# Designing a nanobody against an acidic helical face of acyl carrier protein

The target is an acyl carrier protein from an unclassified Pseudomonas, a small helical protein of the family that shuttles growing acyl chains between enzymes. The site poses a mixed problem. Acidic residues (D11, E19, D28, D29, E36) surround a greasy patch built from F13, L14, L24 and L30, and one basic residue, R15, sits among them. A binder has to satisfy the charges without giving up the oily contacts.

Target sequence: MNATPLAVIADYFLREPNELLPHLHLIDDLGADSLEILEITEALNERLGIDIPERQLAHIRTVGELCALAHSQIR

The binder is a nanobody, numbered straight along its chain rather than by an antibody scheme.

Starting binder sequence: QVQLVESGGGLVQAGGSLRLSCAASRRTSLIDAMAWFRQAPGKEREFVAKIEWSGSSTTYGDSVKGRFTISRDKGKNTVYLQMDSLKPEDTAVYYCAAEIRVRLLGTIEEPTYWGQGTQVTVSS

In the starting model, binder CDR1 residues R26 to L30 run along Y12, F13, L14, G31 and E36 of the target. In CDR3, R101 and R103 reach the target's F13 and D11, while I108 rests on L14. Structures and binding outcomes alike are computed here; nothing has been measured in a lab.

Each design below is compared with the parent sequence, meaning the best design up to that point.

## L30R, I31A and S54P

Binder L30, in CDR1, packs against target F13 and L14. Its neighbor I31 has no steady contact, and S54 in CDR2 only grazes D28 and D29. Would this triple mutation hurt how the binder sticks to the target?

Result: No, it is predicted to help, and this design becomes the parent sequence. R30 still packs on F13 and L14 and adds a hydrogen bond to the backbone of Y12. The backbone of A31 now bonds to R15, and P54 packs on L24. A likely reason is that arginine's long side chain can serve the greasy patch and a polar partner together, though the three mutations can't be separated.

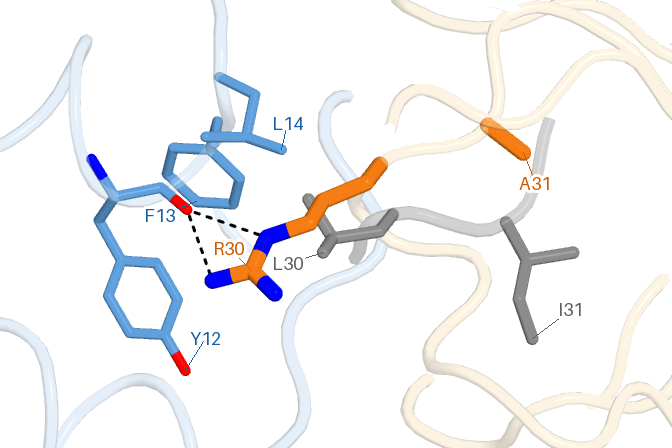
L30R and I31A beside target residues Y12, F13 and L14, with old side chains gray, new ones orange and target residues blue. Each close-up shows one of several predicted models, with close polar atoms joined by dashes; the text counts only contacts that most of the models share.

## R103S and I108T

Both residues are in CDR3. R103 forms a salt bridge with target D11 and packs on L14, which I108 also covers. Does the R103S, I108T design bind more tightly than the parent sequence does?

Result: No, much less tightly, according to the prediction, so the parent stays. The model gives no dependable placement for the new side chains. Serine carries no charge to pair with D11, and threonine is more polar than isoleucine against L14, so both losses may contribute.

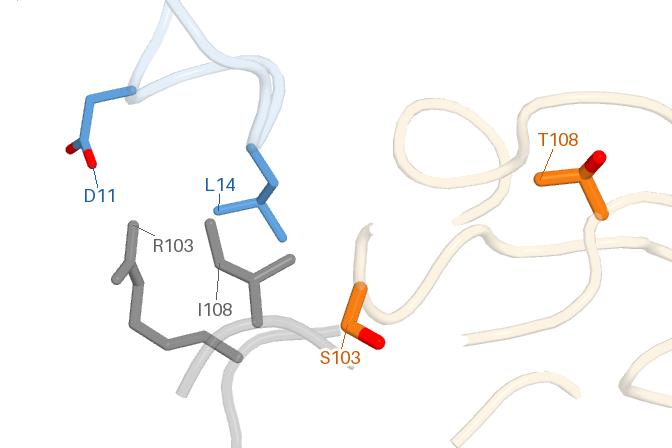
R103S and I108T laid onto the earlier design's pose, near target residues D11 and L14.

## R30E, D32Y and R101Q

R30 bonds to the backbone of Y12 and packs on F13 and L14. D32, also in CDR1, pairs with target R15. R101 in CDR3 forms a salt bridge with E19, bonds to the backbone of L14 and packs on L14, despite sitting near the like-charged R15. Is this design affinity-enhancing, affinity-reducing or neutral?

Result: Affinity-reducing, by a large predicted margin; the parent is unchanged. No trustworthy new contacts emerge. The mutations remove two positive charges and add a negative one facing an acidic target, which probably works against binding.

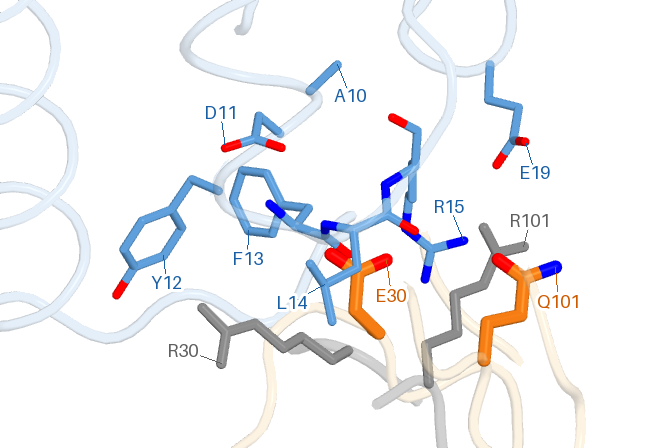
R30E and R101Q laid onto the earlier pose, among target residues Y12, F13, L14, R15 and E19.

## S29D and R101M

S29 in CDR1 hydrogen-bonds to target E36 and packs on F13 and G31. R101 has the L14 and E19 contacts just described. Stronger binder, weaker binder or no change?

Result: Weaker binder, and the predicted drop is large, so the parent carries on. The modelled interface is too uncertain to read contact by contact. Aspartate would put a negative charge near E36, and methionine cannot pair with E19; either could plausibly cost affinity.

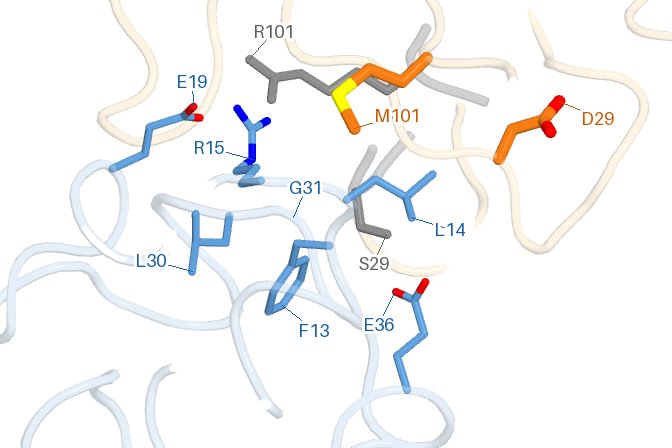
S29D and R101M laid onto the earlier pose, near target residues F13, L14, R15, E19, G31 and E36.

## G55M and S56Y

These CDR2 neighbors do little in the parent: G55 brushes target D29, and S56 has no steady contact. How would you characterize the binding outcome of swapping in two much larger side chains?

Result: Impaired binding, with a large predicted loss, and the parent is kept. There is no reliable new arrangement to inspect, and the old contacts don't explain so big an effect. Crowding by the added bulk is one possibility.

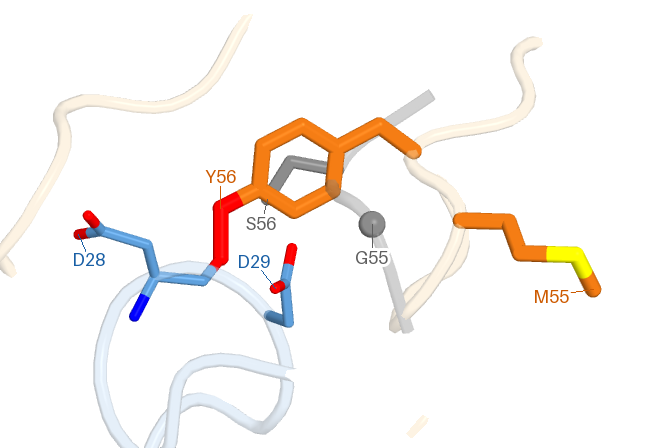
G55M and S56Y beside target residues D28 and D29.

## R27G, A31P and G55D

R27 in CDR1 forms salt bridges with target E36 and E39, and a hydrogen bond to Y12. The backbone of A31 bonds to R15, and G55 lies lightly against D29. What does this triple mutation do to binding?

Result: It weakens binding, and by a lot in the model's estimate; the parent holds. The new contacts can't be assigned with confidence. Glycine has no side chain to reach E36, and aspartate adds a negative charge near D29, so lost attraction and new repulsion may both be at work.

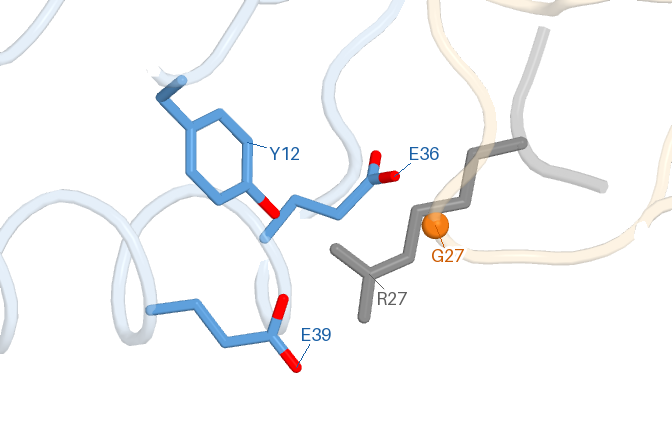
R27G near target residues Y12, E36 and E39.

## R30N, D32P and I108R

R30 spans the backbone of Y12 and the F13/L14 patch, D32 pairs with R15, and I108 packs on L14. Would replacing all three hurt how this binder sticks to the target?

Result: Yes, it is predicted to hurt badly, and the parent remains in place. The model doesn't settle on an interface for the variant. Proline cannot make the charge pair with R15, and arginine is a poor like-for-like swap for an oily residue on L14, though the blame can't be divided.

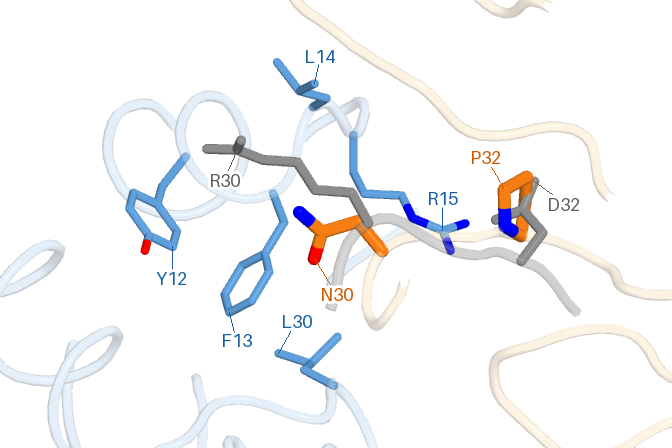
R30N and D32P near target residues Y12, F13, L14, R15 and L30.

## P54V, S56G and R101Y

P54 in CDR2 packs on target L24, S56 touches nothing steadily, and R101 holds its L14 and E19 contacts. Does this design bind more tightly than the parent sequence does?

Result: No, far less tightly, as modelled, so the parent stands. The variant's contacts are unresolved. Tyrosine is large and aromatic but lacks the positive charge that pairs with E19, which may be part of the loss.

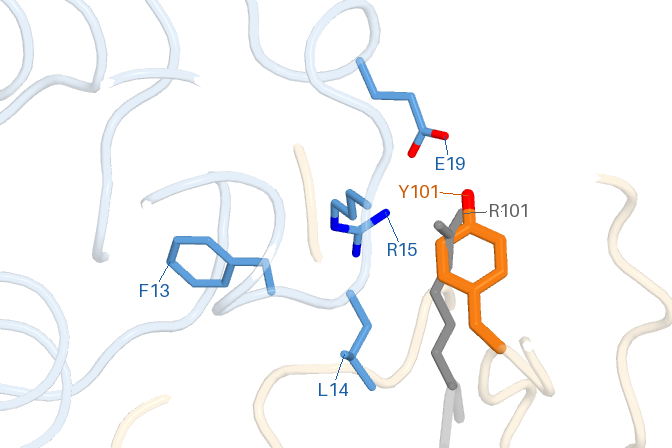
R101Y laid onto the earlier pose, near target residues F13, L14, R15 and E19.

## R27T, I108V and E110R

R27 makes its salt bridges with E36 and E39 and bonds to Y12. I108 packs on L14, and E110, farther along CDR3, has no steady target contact. Where does this design fall: affinity-enhancing, affinity-reducing or neutral?

Result: Affinity-enhancing, by prediction, and it becomes the new parent sequence. T27 keeps a hydrogen bond and packing with E36, V108 still packs on L14, and R110 makes no steady contact. The contact list alone doesn't explain the gain. Trading a negative charge for a positive one at position 110 may suit an acidic target even at a distance.

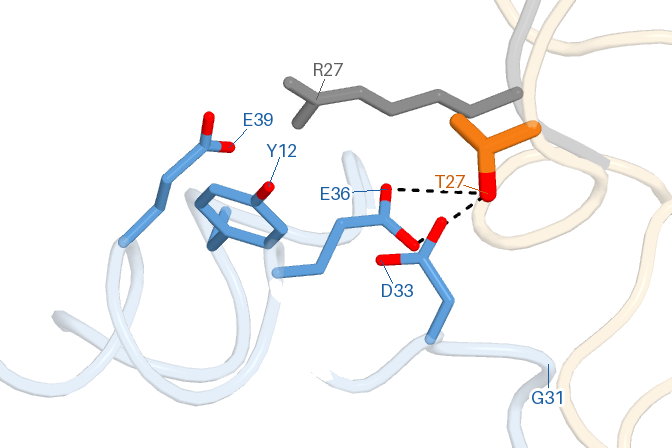
R27T near target residues Y12, E36 and E39.

## T27N, S29D and R101W

T27 and S29 both hydrogen-bond to target E36, and S29 also packs on F13. R101 bonds to the backbone of L14 and packs on L14 and R15. Would you sort this design as a stronger binder, a weaker binder or no change?

Result: Weaker binder, with a large predicted drop; the parent is retained. No confident contacts replace the old ones. As in the earlier S29D design, a negative charge near E36 is a reasonable suspect, but R101 changes here too.

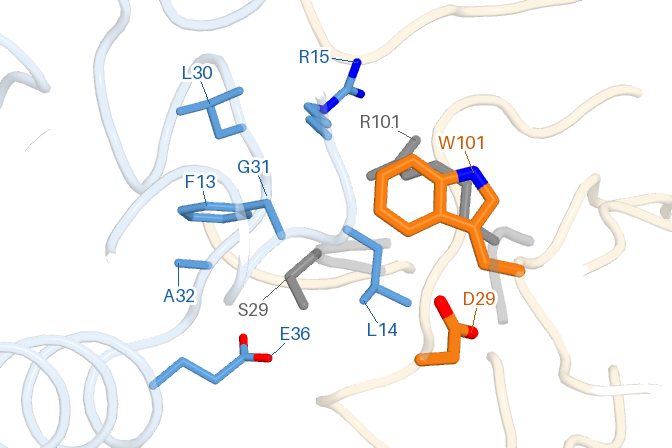
S29D and R101W laid onto the earlier pose, near target residues F13, L14, R15, G31 and E36.

## R101K and V102T

R101 keeps its bond to the backbone of L14 and its packing on L14 and R15. V102, next to it in CDR3, only skims L14. Lysine preserves the positive charge, so how does binding come out?

Result: Impaired binding, and severely so in the prediction, leaving the parent as it was. The variant's pose is too unsure to interpret. Positive charge alone may not be enough at position 101, although V102T could share responsibility.

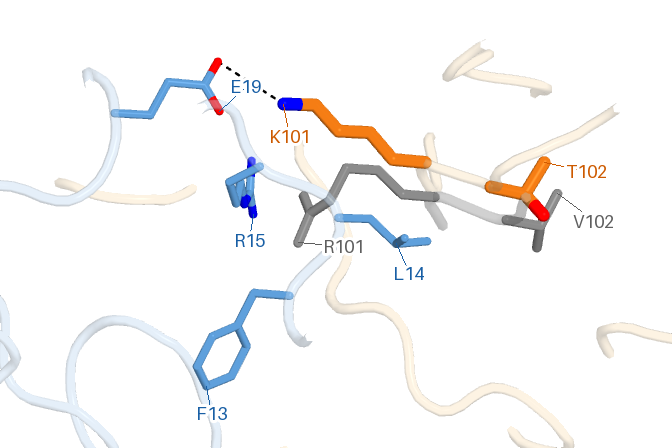
R101K and V102T near target residues F13, L14, R15 and E19.

## G55N and V108I

G55 shares a backbone-to-backbone hydrogen bond with target D29, and V108 packs on L14. The second mutation restores the isoleucine of the starting binder. What does the pair do to binding?

Result: It strengthens binding, the model predicts, and the pair joins the parent sequence. N55 makes no steady contact, I108 packs on L14, and the unchanged P54 now packs on D29. Isoleucine is slightly larger and greasier than valine, which may help against leucine, but the share owed to G55N is unknown.

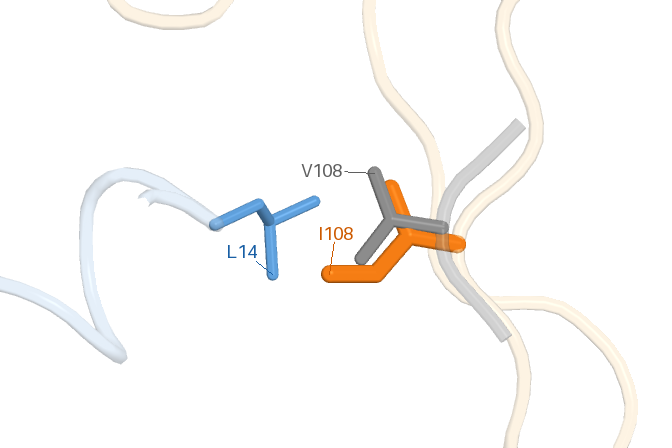
V108I packed beside target residue L14.

## R30F and R101I

R30 bonds to the backbone of Y12 while packing on F13 and L14. R101 pairs with E19, bonds to the backbone of L14 and packs on L14 and R15. Would two oily replacements hurt how this binder sticks to the target?

Result: Yes, the expected damage is large, and the parent is untouched. The model offers no firm contacts for F30 or I101. Both new side chains suit a greasy patch, but neither carries a charge for the acidic surroundings, a likely weakness.

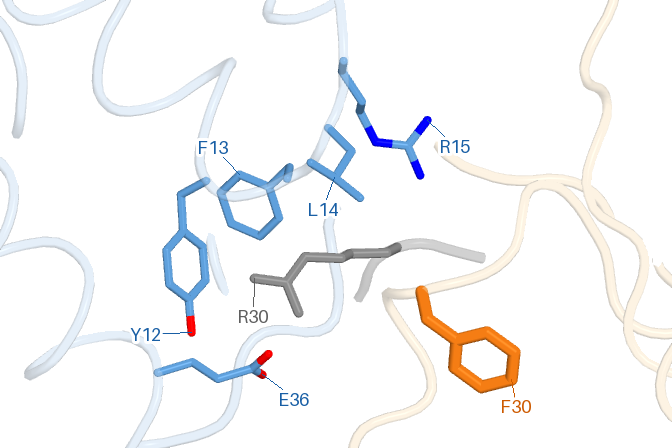
R30F and R101I laid onto the earlier pose, near target residues Y12, F13, L14, R15 and E36.

## T27I and S29A

T27 hydrogen-bonds to E36 and packs on it. S29 also bonds to E36, and packs on F13 and G31. Does this design, which strips two hydroxyl groups, bind more tightly than the parent sequence does?

Result: No, much less tightly by prediction, so the parent survives. This time the contacts can be read: I27 has no steady partner, and A29 packs only on F13 and A32. Both side-chain hydrogen bonds to E36 are gone, which probably accounts for part of the loss.

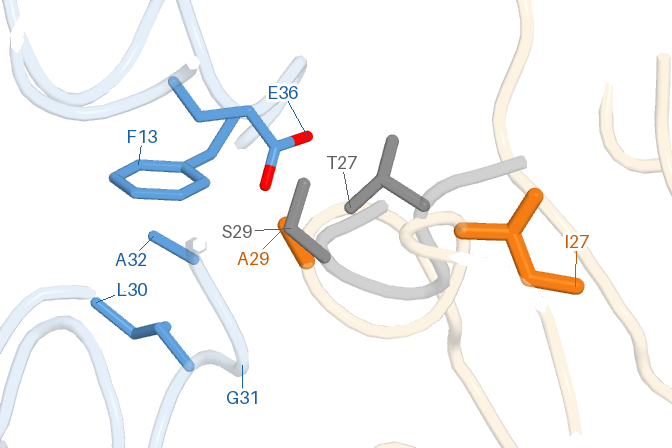
T27I and S29A near target residues F13, G31, A32 and E36.

## S29N, P54I and R101K

S29 bonds to E36, P54 packs on L24, D29 and L30, and R101 holds L14, R15 and E19. Is this combination affinity-enhancing, affinity-reducing or neutral?

Result: Affinity-reducing, with a large predicted penalty; the parent is not replaced. N29 keeps the E36 bond and adds others to R15 and G31, and I54 still packs on L24 and L30. K101 keeps its bond to the backbone of L14 but loses the E19 salt bridge. T27 also lets go of E36, and I108 of L14. Those losses may outweigh the gains, which include an R30 salt bridge with E36.

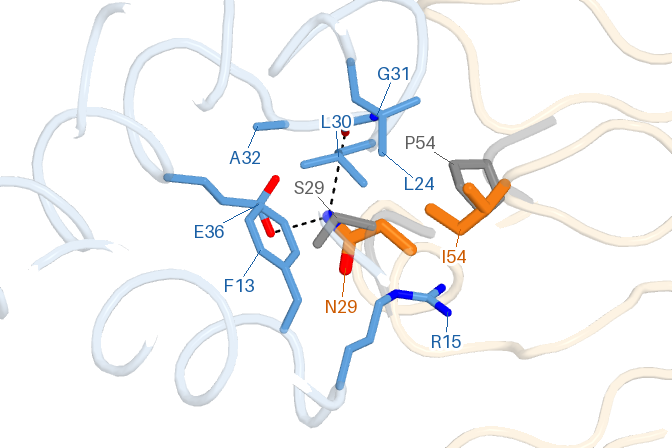
S29N and P54I near target residues F13, R15, L24, L30, G31 and E36.

## T28S, D32G and R103S

T28 and D32 in CDR1 make only slight contact, with target L30 and R15 respectively. R103 does more, pairing with D11 and packing on L14. Which bin fits: stronger binder, weaker binder or no change?

Result: Weaker binder, by a wide predicted margin, and the parent persists. The new interface can't be resolved. Loss of the positive charge facing D11 is a plausible contributor, as in the earlier design carrying R103S, but neither design tests that mutation alone.

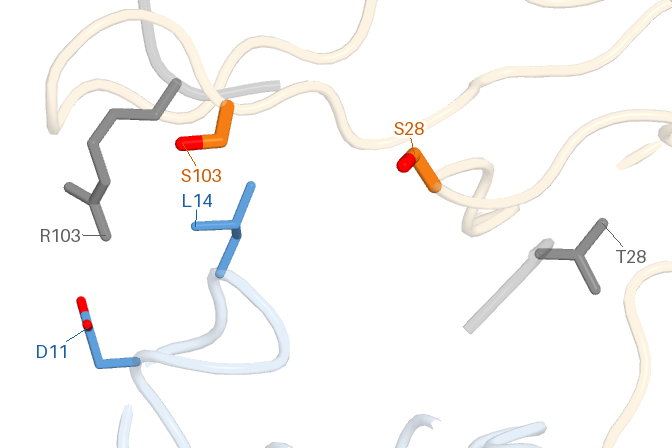
T28S and R103S laid onto the earlier pose, near target residues D11 and L14.

## D32M, V102I and I108R

D32 sits lightly against R15, V102 lightly against L14, and I108 packs firmly on L14. How does binding fare when all three change?

Result: Impaired binding, with a large loss forecast by the model; the parent stays put. No dependable contacts are available for the variant. Placing a charged arginine where an oily side chain meets L14 is a likely cost, though not an isolated one.

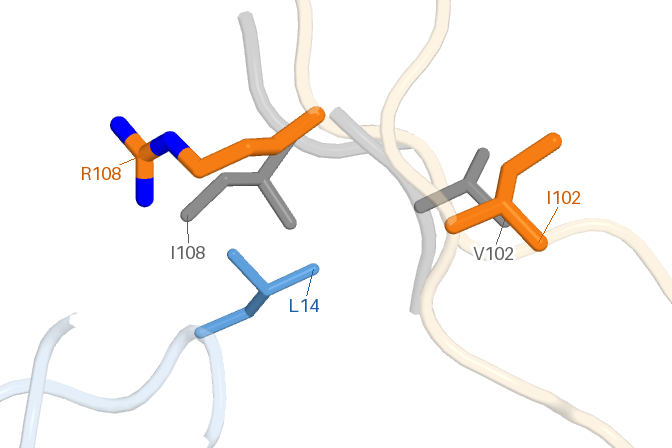
V102I and I108R laid onto the earlier pose, near target residue L14.

## P54Q, R101W and I108W

P54 packs on L24, D29 and L30, R101 links L14, R15 and E19, and I108 covers L14. What does this triple mutation do to binding?

Result: It weakens binding, heavily according to the model, and the parent is kept. The variant's contacts remain undefined. Tryptophan cannot replace arginine's charge near E19, and its size may be too much at position 108.

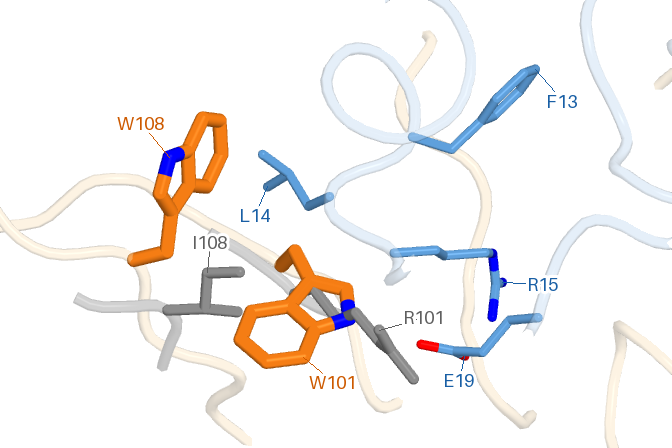
R101W and I108W laid onto the earlier pose, near target residues F13, L14, R15 and E19.

## The best design

The best design overall is the parent sequence set by G55N and V108I. Relative to the starting binder it carries R27T, L30R, I31A, S54P, G55N and E110R, and it is predicted to bind far better. Its modelled interface is only moderately confident.

Final binder sequence: QVQLVESGGGLVQAGGSLRLSCAASRTTSRADAMAWFRQAPGKEREFVAKIEWPNSSTTYGDSVKGRFTISRDKGKNTVYLQMDSLKPEDTAVYYCAAEIRVRLLGTIERPTYWGQGTQVTVSS

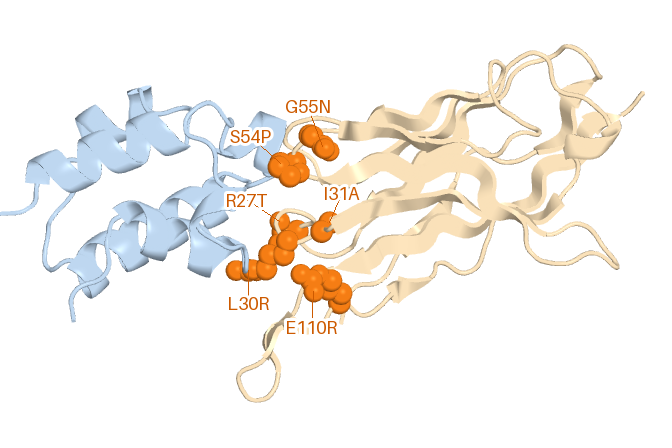
The whole final complex, with the target pale blue, the binder pale orange and side chains that differ from the start shown as orange spheres.

## What this target wants from a binder

The predictions favor a binder that combines positive charge with compact, oily contacts. At position 101 they favor arginine: glutamine, methionine, tyrosine, tryptophan, isoleucine and even lysine all appear in designs predicted to be much weaker, though always alongside other mutations. Arginine at 103 faces D11, and both designs with serine there do badly.

In CDR1, position 30 favors arginine, which reaches the backbone of Y12 while covering F13 and L14; designs with glutamate, asparagine or phenylalanine there fall well short. Small hydroxyl side chains suit positions 27 and 29, beside E36. Aspartate at 29 looks risky, and asparagine there doesn't rescue its design despite keeping the E36 bond. Position 32 is best left as aspartate, near R15.

Position 108 wants a mid-sized oily side chain against L14. Isoleucine and valine both appear in improved designs, while threonine, arginine and tryptophan appear only in weaker ones. Proline at 54 covers L24 and L30, and no tested replacement improves on it.

The things to avoid, then, are extra negative charge facing the acidic residues, loss of the CDR3 arginines, and polar or oversized side chains on L14. Because every design combines mutations, these are leads for single-mutation tests, not settled rules.